Side-chain requirements of a nanobody against a Streptomyces reductase

The target, a Streptomyces nitroreductase/quinone reductase family protein or possibly one domain of it: MLLTYTGRKSGRRITIPVGYFDWEPGTVLASTFAHSTWIPNLRTGPTGRLRIRGRDYEAVPTVIEDHTAITELLGVFADRKSPREAKMVGLPGDRKPTPEELHEAGAPRRFVLFQLQT

The starting nanobody: QVQLVESGGGLVQAGGSLRLSCAASGNLNSPSLWGWYRQTPGSQRELVATIFIAFSSPAGNTNYVDSVKGRFTISGDNAKNTVYLQMSSLKPEDTAVYYCNLQLFPRGPGERRSYWGQGTQVTVSS

Folding the sequences together gives this model.
Amino acid sequence: MLLTYTGRKSGRRITIPVGYFDWEPGTVLASTFAHSTWIPNLRTGPTGRLRIRGRDYEAVPTVIEDHTAITELLGVFADRKSPREAKMVGLPGDRKPTPEELHEAGAPRRFVLFQLQT
Amino acid sequence: QVQLVESGGGLVQAGGSLRLSCAASGNLNSPSLWGWYRQTPGSQRELVATIFIAFSSPAGNTNYVDSVKGRFTISGDNAKNTVYLQMSSLKPEDTAVYYCNLQLFPRGPGERRSYWGQGTQVTVSS
Repeated sequence: MLLTYTGRKSGRRITIPVGYFDWEPGTVLASTFAHSTWIPNLRTGPTGRLRIRGRDYEAVPTVIEDHTAITELLGVFADRKSPREAKMVGLPGDRKPTPEELHEAGAPRRFVLFQLQT
Repeated sequence: QVQLVESGGGLVQAGGSLRLSCAASGNLNSPSLWGWYRQTPGSQRELVATIFIAFSSPAGNTNYVDSVKGRFTISGDNAKNTVYLQMSSLKPEDTAVYYCNLQLFPRGPGERRSYWGQGTQVTVSS
């Protein structure tokens, strides 16, 4: 998907490609690394704009950076998603991850839940 | 299952404050995404604020739409299964029915994942 956000320092609109997963109707989950430069801009910035499969959405981001929350979310992710999708977030694709594997996969990562407005 | 009960709505003068509450009945044994929405007659329901609460991390992760940023604060009380919307510097444009939404992230299929309250009226007089 393409994410458009406002830079904290410049005030300019910035568009980047971001990896995402469909999560619930009207909600998408984005996964990135903890050092991603766009994450700080979403914590305090305005509503983001997303382009998903050729459609544009206004979207309210909820940044998830607490390690315990990330580990819990990855547990749900592993139960719902395909082996290929699990590998994309650093989980085993061929079996259920252990609690330790969930913890380790989550450590370098941040997640954003985007609530799409239609 | 889960039921949501909103409270704290009412009539207030412009510049005033209200605190909305949304209490969930039952056990929330998963991460949850809570949202406050509002709706005026003839319009679609608009998202206002969100909070993501983990079972073991009750402080939450929040965000707001631009029109309420700096005036509204969403917070959670995990021990009470309740979220709040503190509304300050209210404007006539904030007049709406406010709805609470809860998205649960259960691991198993077949569990209900989204719940809405009945709504609470907020009226801001000029």

The site spans a strand surface that includes the target's Trp23, Thr62, Ile64, Leu113 and Gln115, and a helix carrying Glu72, Val76 and Asp79. The binder meets it with all three CDRs and part of its framework. Residues are numbered sequentially along each chain, not by an antibody scheme. All structures are computed rather than measured, and each effect comes from comparing predicted interfaces.

Round 1 makes the mutation Pro106→Leu in CDR3, and the binder's predicted affinity moves upward. Both residues only graze the target's Val76 and Arg80, so direct packing does not explain the gain. Removing proline may let the loop settle differently, and the binder's Leu47 gains a backbone hydrogen bond to the target's Gln117. Leu106 is carried forward.

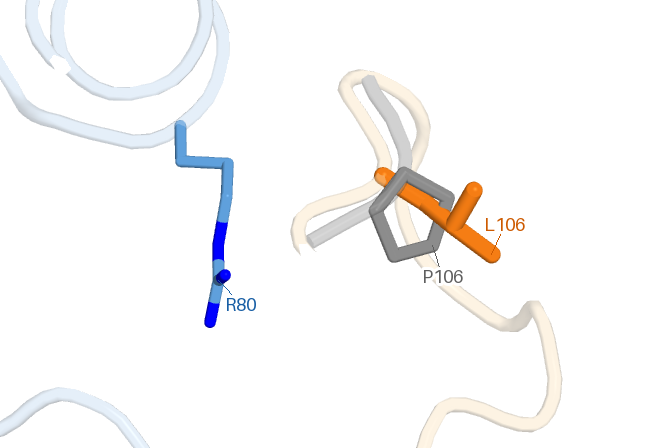
Pro106→Leu near the target's Arg80, with the old side chain in gray, the new one in orange and target residues in blue. These views use one predicted model apiece and draw its polar contacts as dashes; a bond that most other predictions lack is treated as absent in the text.

Round 2 pairs Phe55→Leu in CDR2 with Arg107→Met in CDR3, and binding is predicted to improve. Position 55 keeps its backbone hydrogen bond to the target's Glu72. Methionine lies against the target's Gly75, Val76 and Asp79 as arginine did, giving up a salt bridge to Asp79 but also removing a positive charge near the target's Lys96. The binder's Gly108 gains a backbone hydrogen bond to Asp79. This round cannot divide the credit, and both mutations are kept.

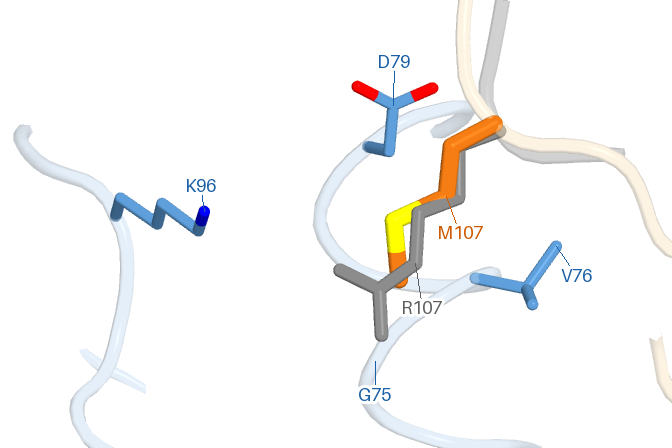
Arg107→Met with the target's Gly75, Val76, Asp79 and Lys96.

Round 3 tests Phe105→Leu in CDR3, and the variant is expected to bind far worse than the best design so far. The phenyl ring touches the target's Trp23, Leu73, Val76 and Leu113, whereas leucine reaches only Trp23 and Leu73. The binder's Leu55 and Ser56 also lose their backbone hydrogen bonds to the target's Glu72. A smaller side chain seems unable to fill this hydrophobic pocket, so Phe105 stays.

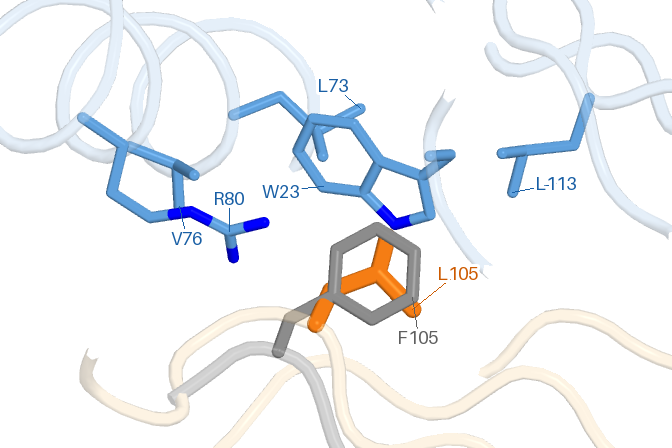
Phe105→Leu among the target's Trp23, Leu73, Val76, Arg80 and Leu113.

What Leu33→Ser in CDR1 does to modelled binding in round 4 is reduce it sharply. Leucine rests on the target's Leu113 and Gln115, and with serine the complex has no reliable predicted arrangement. A short, polar side chain probably leaves this patch uncovered. Leu33 is retained.

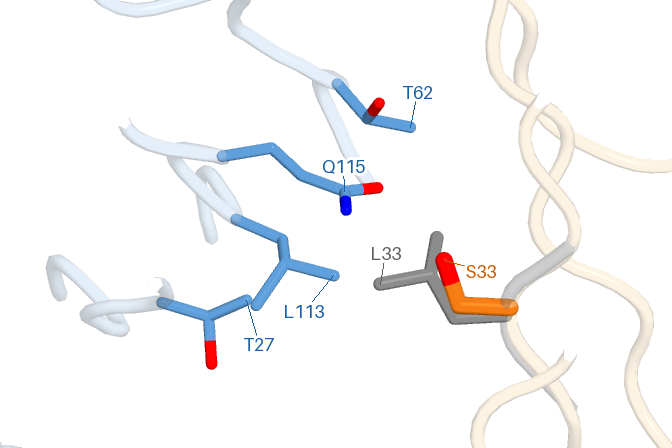
Leu33→Ser with the target's Thr27, Thr62, Leu113 and Gln115.

For Phe52→Met in CDR2, the computed verdict of round 5 is much weaker binding. Phenylalanine sits against the target's Ile64 and Leu113, while the methionine variant cannot be placed with confidence. Methionine is also hydrophobic, which suggests that the ring's flat, rigid shape matters here. The mutation is dropped.

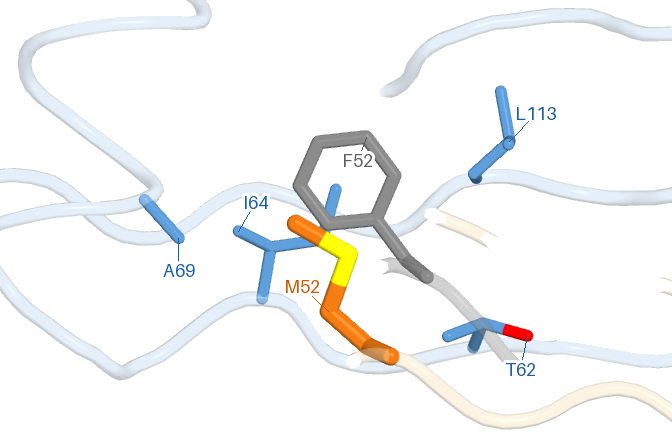
Phe52→Met with the target's Thr62, Ile64, Ala69 and Leu113.

Under Pro31→Arg in CDR1 and Gly108→Pro in CDR3, made together in round 6, predicted affinity falls steeply. Pro31 only brushes the target's Glu72, and Gly108 makes a backbone hydrogen bond to the target's Asp79. No dependable model of the new complex emerges. Proline has no amide hydrogen to donate and restricts the backbone, but the bulky arginine could also be responsible. Neither is kept.

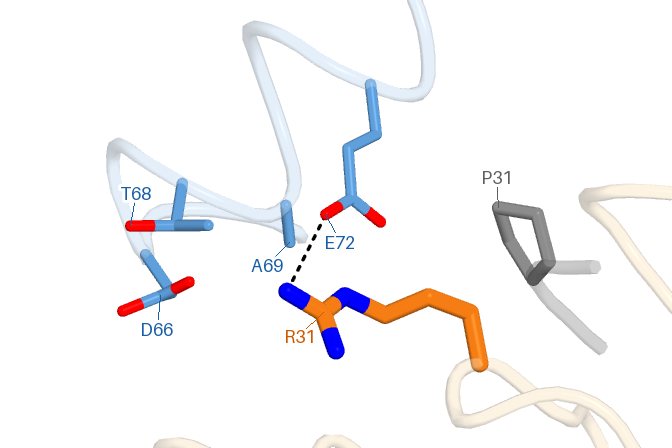
Pro31→Arg with the target's Asp66, Thr68, Ala69 and Glu72.

Round 7 combines Phe52→Leu and Ser56→Pro in CDR2, which are predicted to impair binding severely. The pair removes the ring lying on the target's Ile64 and Leu113, along with a serine that touches the target's Thr68 and hydrogen-bonds to Glu72 through both backbone and side chain. The variant's placement is uncertain. Either loss could be enough, and both mutations are discarded.

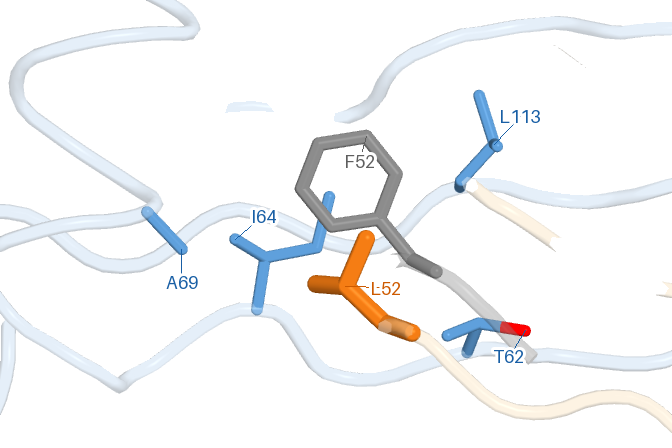
Phe52→Leu with the target's Thr62, Ile64, Ala69 and Leu113.

With Phe52→Met and Phe105→Leu together in round 8, the variant is modelled to bind far worse. Both rings that touch the target's Leu113 are gone, and no trustworthy binding geometry remains. Each mutation is already very unfavorable alone, and neither rescues the other. The best design so far is unchanged.

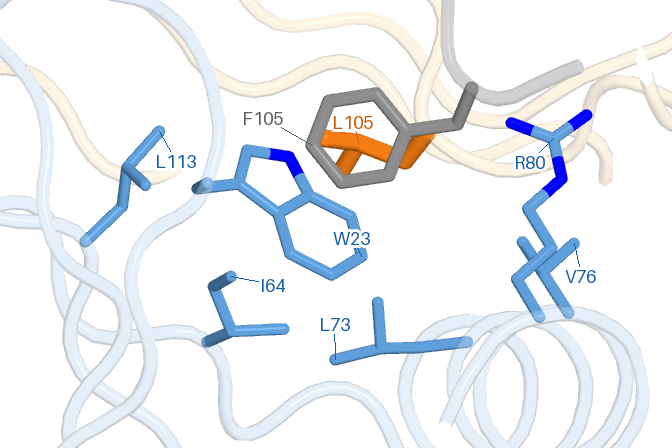
Phe105→Leu with the target's Trp23, Ile64, Leu73, Val76, Arg80 and Leu113.

In round 9, the effect of Phe52→Pro on predicted binding is a large reduction. Again there is no convincing model of the complex. Proline probably cannot reach across the target's Ile64 and Leu113 as phenylalanine does, and it may distort the start of CDR2 as well. It is not adopted.

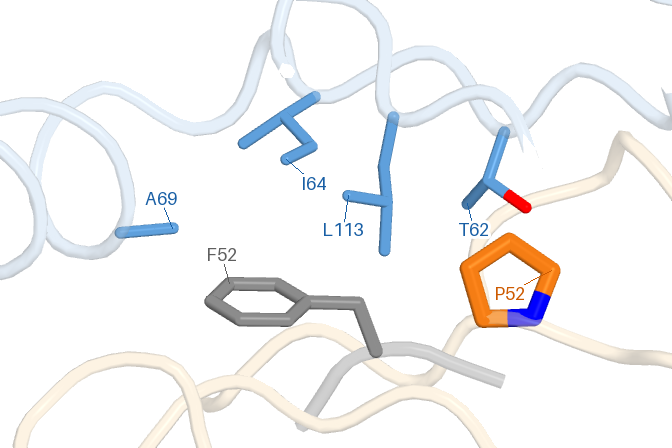
Phe52→Pro with the target's Thr62, Ile64, Ala69 and Leu113.

For Phe52→Tyr, the computed verdict of round 10 is improved binding. Tyrosine preserves the packing on the target's Ile64 and Leu113, consistent with a preference for an aromatic ring. Its hydroxyl shows no new hydrogen bond to the target. Elsewhere, the binder's Pro31 gains contact with the target's Glu72, while the binder's Tyr37 and Thr50 lose hydrogen bonds to the target's Gln115 and Thr62, respectively. The contacts leave the advantage over phenylalanine unexplained. Tyr52 joins the best design so far.

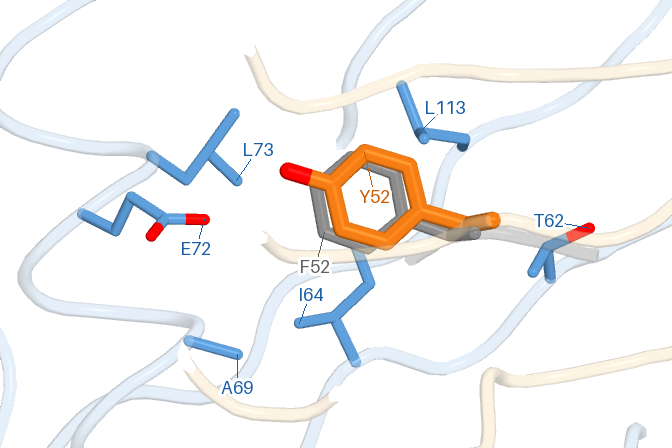
Phe52→Tyr with the target's Thr62, Ile64, Ala69, Glu72, Leu73 and Leu113.

Under Met107→Arg in round 11, predicted affinity hardly moves. Arginine covers the target's Gly75, Val76 and Asp79 as methionine does, restores the salt bridge to Asp79 and adds a hydrogen bond to the backbone of Gly75. The cost of shedding water may offset those polar gains. This result hints that Leu55 supplied the benefit in round 2, although the background has since changed. Met107 stays.

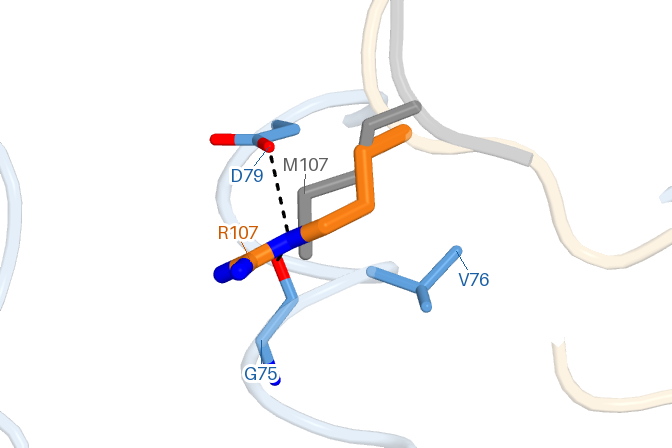
Met107→Arg with the target's Gly75, Val76 and Asp79.

Round 12 makes Ser56→Asn, which leaves expected binding about where it was. Asparagine keeps the backbone hydrogen bond to the target's Glu72 and adds a side-chain one, but loses serine's contact with the target's Thr68. The binder's Ser57 also gains a hydrogen bond to the target's Asp66. The changes appear to balance, and Ser56 is retained.

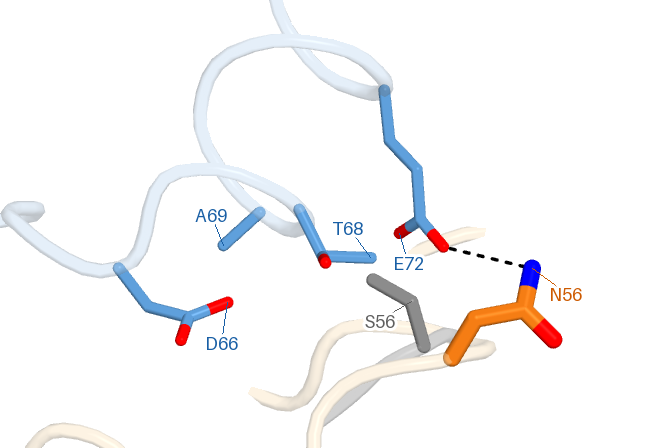
Ser56→Asn with the target's Asp66, Thr68, Ala69 and Glu72.

The Leu55→Tyr variant of round 13 is predicted to bind worse. The backbone hydrogen bond to the target's Glu72 survives, but leucine's packing against that residue is lost. Taken with round 2, this suggests that a branched aliphatic side chain fits here better than a ring. Leu55 stays.

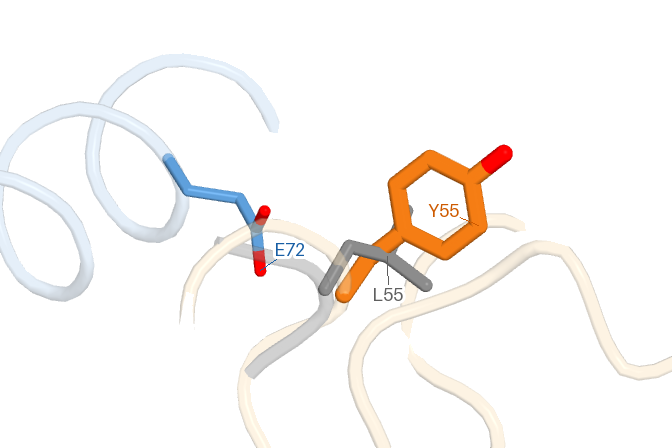
Leu55→Tyr beside the target's Glu72.

What Phe105→Val does to modelled binding in round 14 is weaken it greatly. Valine touches only the target's Trp23, losing Leu73, Val76 and Leu113. Hydrogen bonds rearrange around the target's Thr62 and Gln115 without making up the difference. As with leucine, the likely problem is an underfilled pocket, and Phe105 is kept.

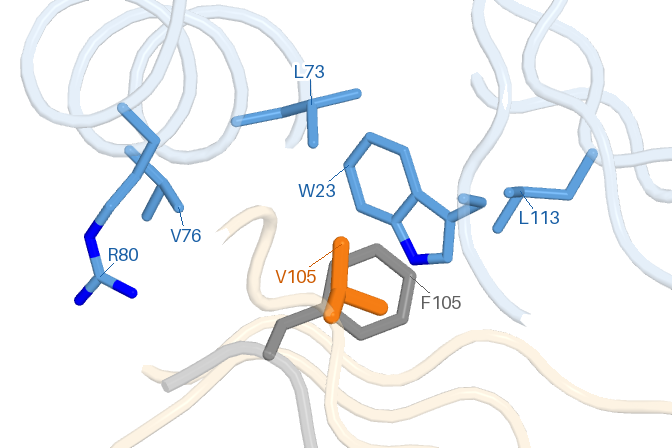
Phe105→Val among the target's Trp23, Leu73, Val76, Arg80 and Leu113.

For Leu33→Pro, the computed verdict of round 15 is much poorer binding. Leucine's contacts with the target's Leu113 and Gln115 give way to a complex that cannot be modelled reliably. Serine and proline differ chemically but both lack leucine's reach, which may be what this position needs. Leu33 remains.

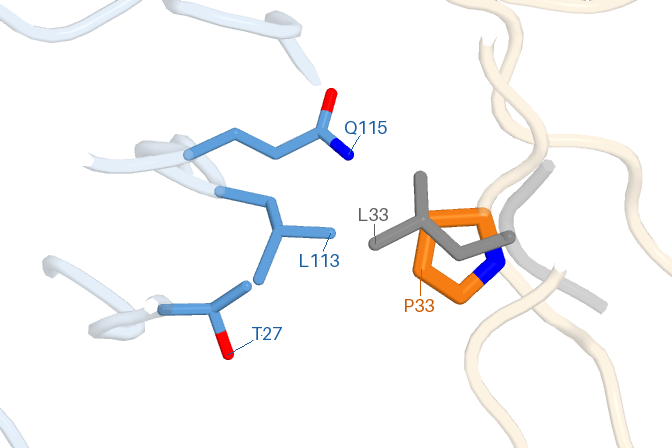
Leu33→Pro with the target's Thr27, Leu113 and Gln115.

The best design overall comes from round 10 and carries Phe52→Tyr, Phe55→Leu, Pro106→Leu and Arg107→Met. Its interface is modelled with confidence, and it is predicted to bind far better than the starting nanobody.

The final sequence: QVQLVESGGGLVQAGGSLRLSCAASGNLNSPSLWGWYRQTPGSQRELVATIYIALSSPAGNTNYVDSVKGRFTISGDNAKNTVYLQMSSLKPEDTAVYYCNLQLFLMGPGERRSYWGQGTQVTVSS

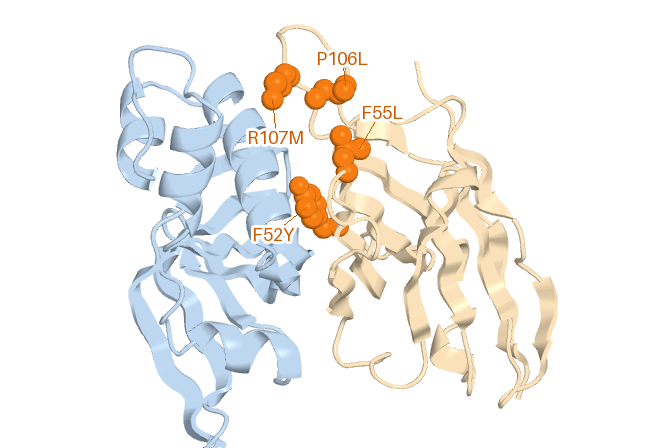
The whole final complex, with the target in pale blue, the binder in pale orange and side chains that differ from the start as orange spheres.

For this target, the predictions favor a hydrophobic core built around its Leu113. On the binder, that means leucine at 33 against the target's Leu113 and Gln115, an aromatic ring at 52, preferably tyrosine, against Ile64 and Leu113, and phenylalanine at 105 spanning Trp23, Leu73, Val76 and Leu113. Along the target's helix, they favor leucine over tyrosine at binder position 55, with backbone hydrogen bonds from 55 and 56 to Glu72, and leucine over proline at 106. Serine or asparagine serves at 56, and methionine or arginine at 107, where extra polar contacts bring no clear predicted gain. The changes to avoid are shortening the side chain at 33 or giving up the ring at 52 or 105. Proline at 56 or 108 and arginine at 31 also deserve caution, though each appears only alongside another mutation.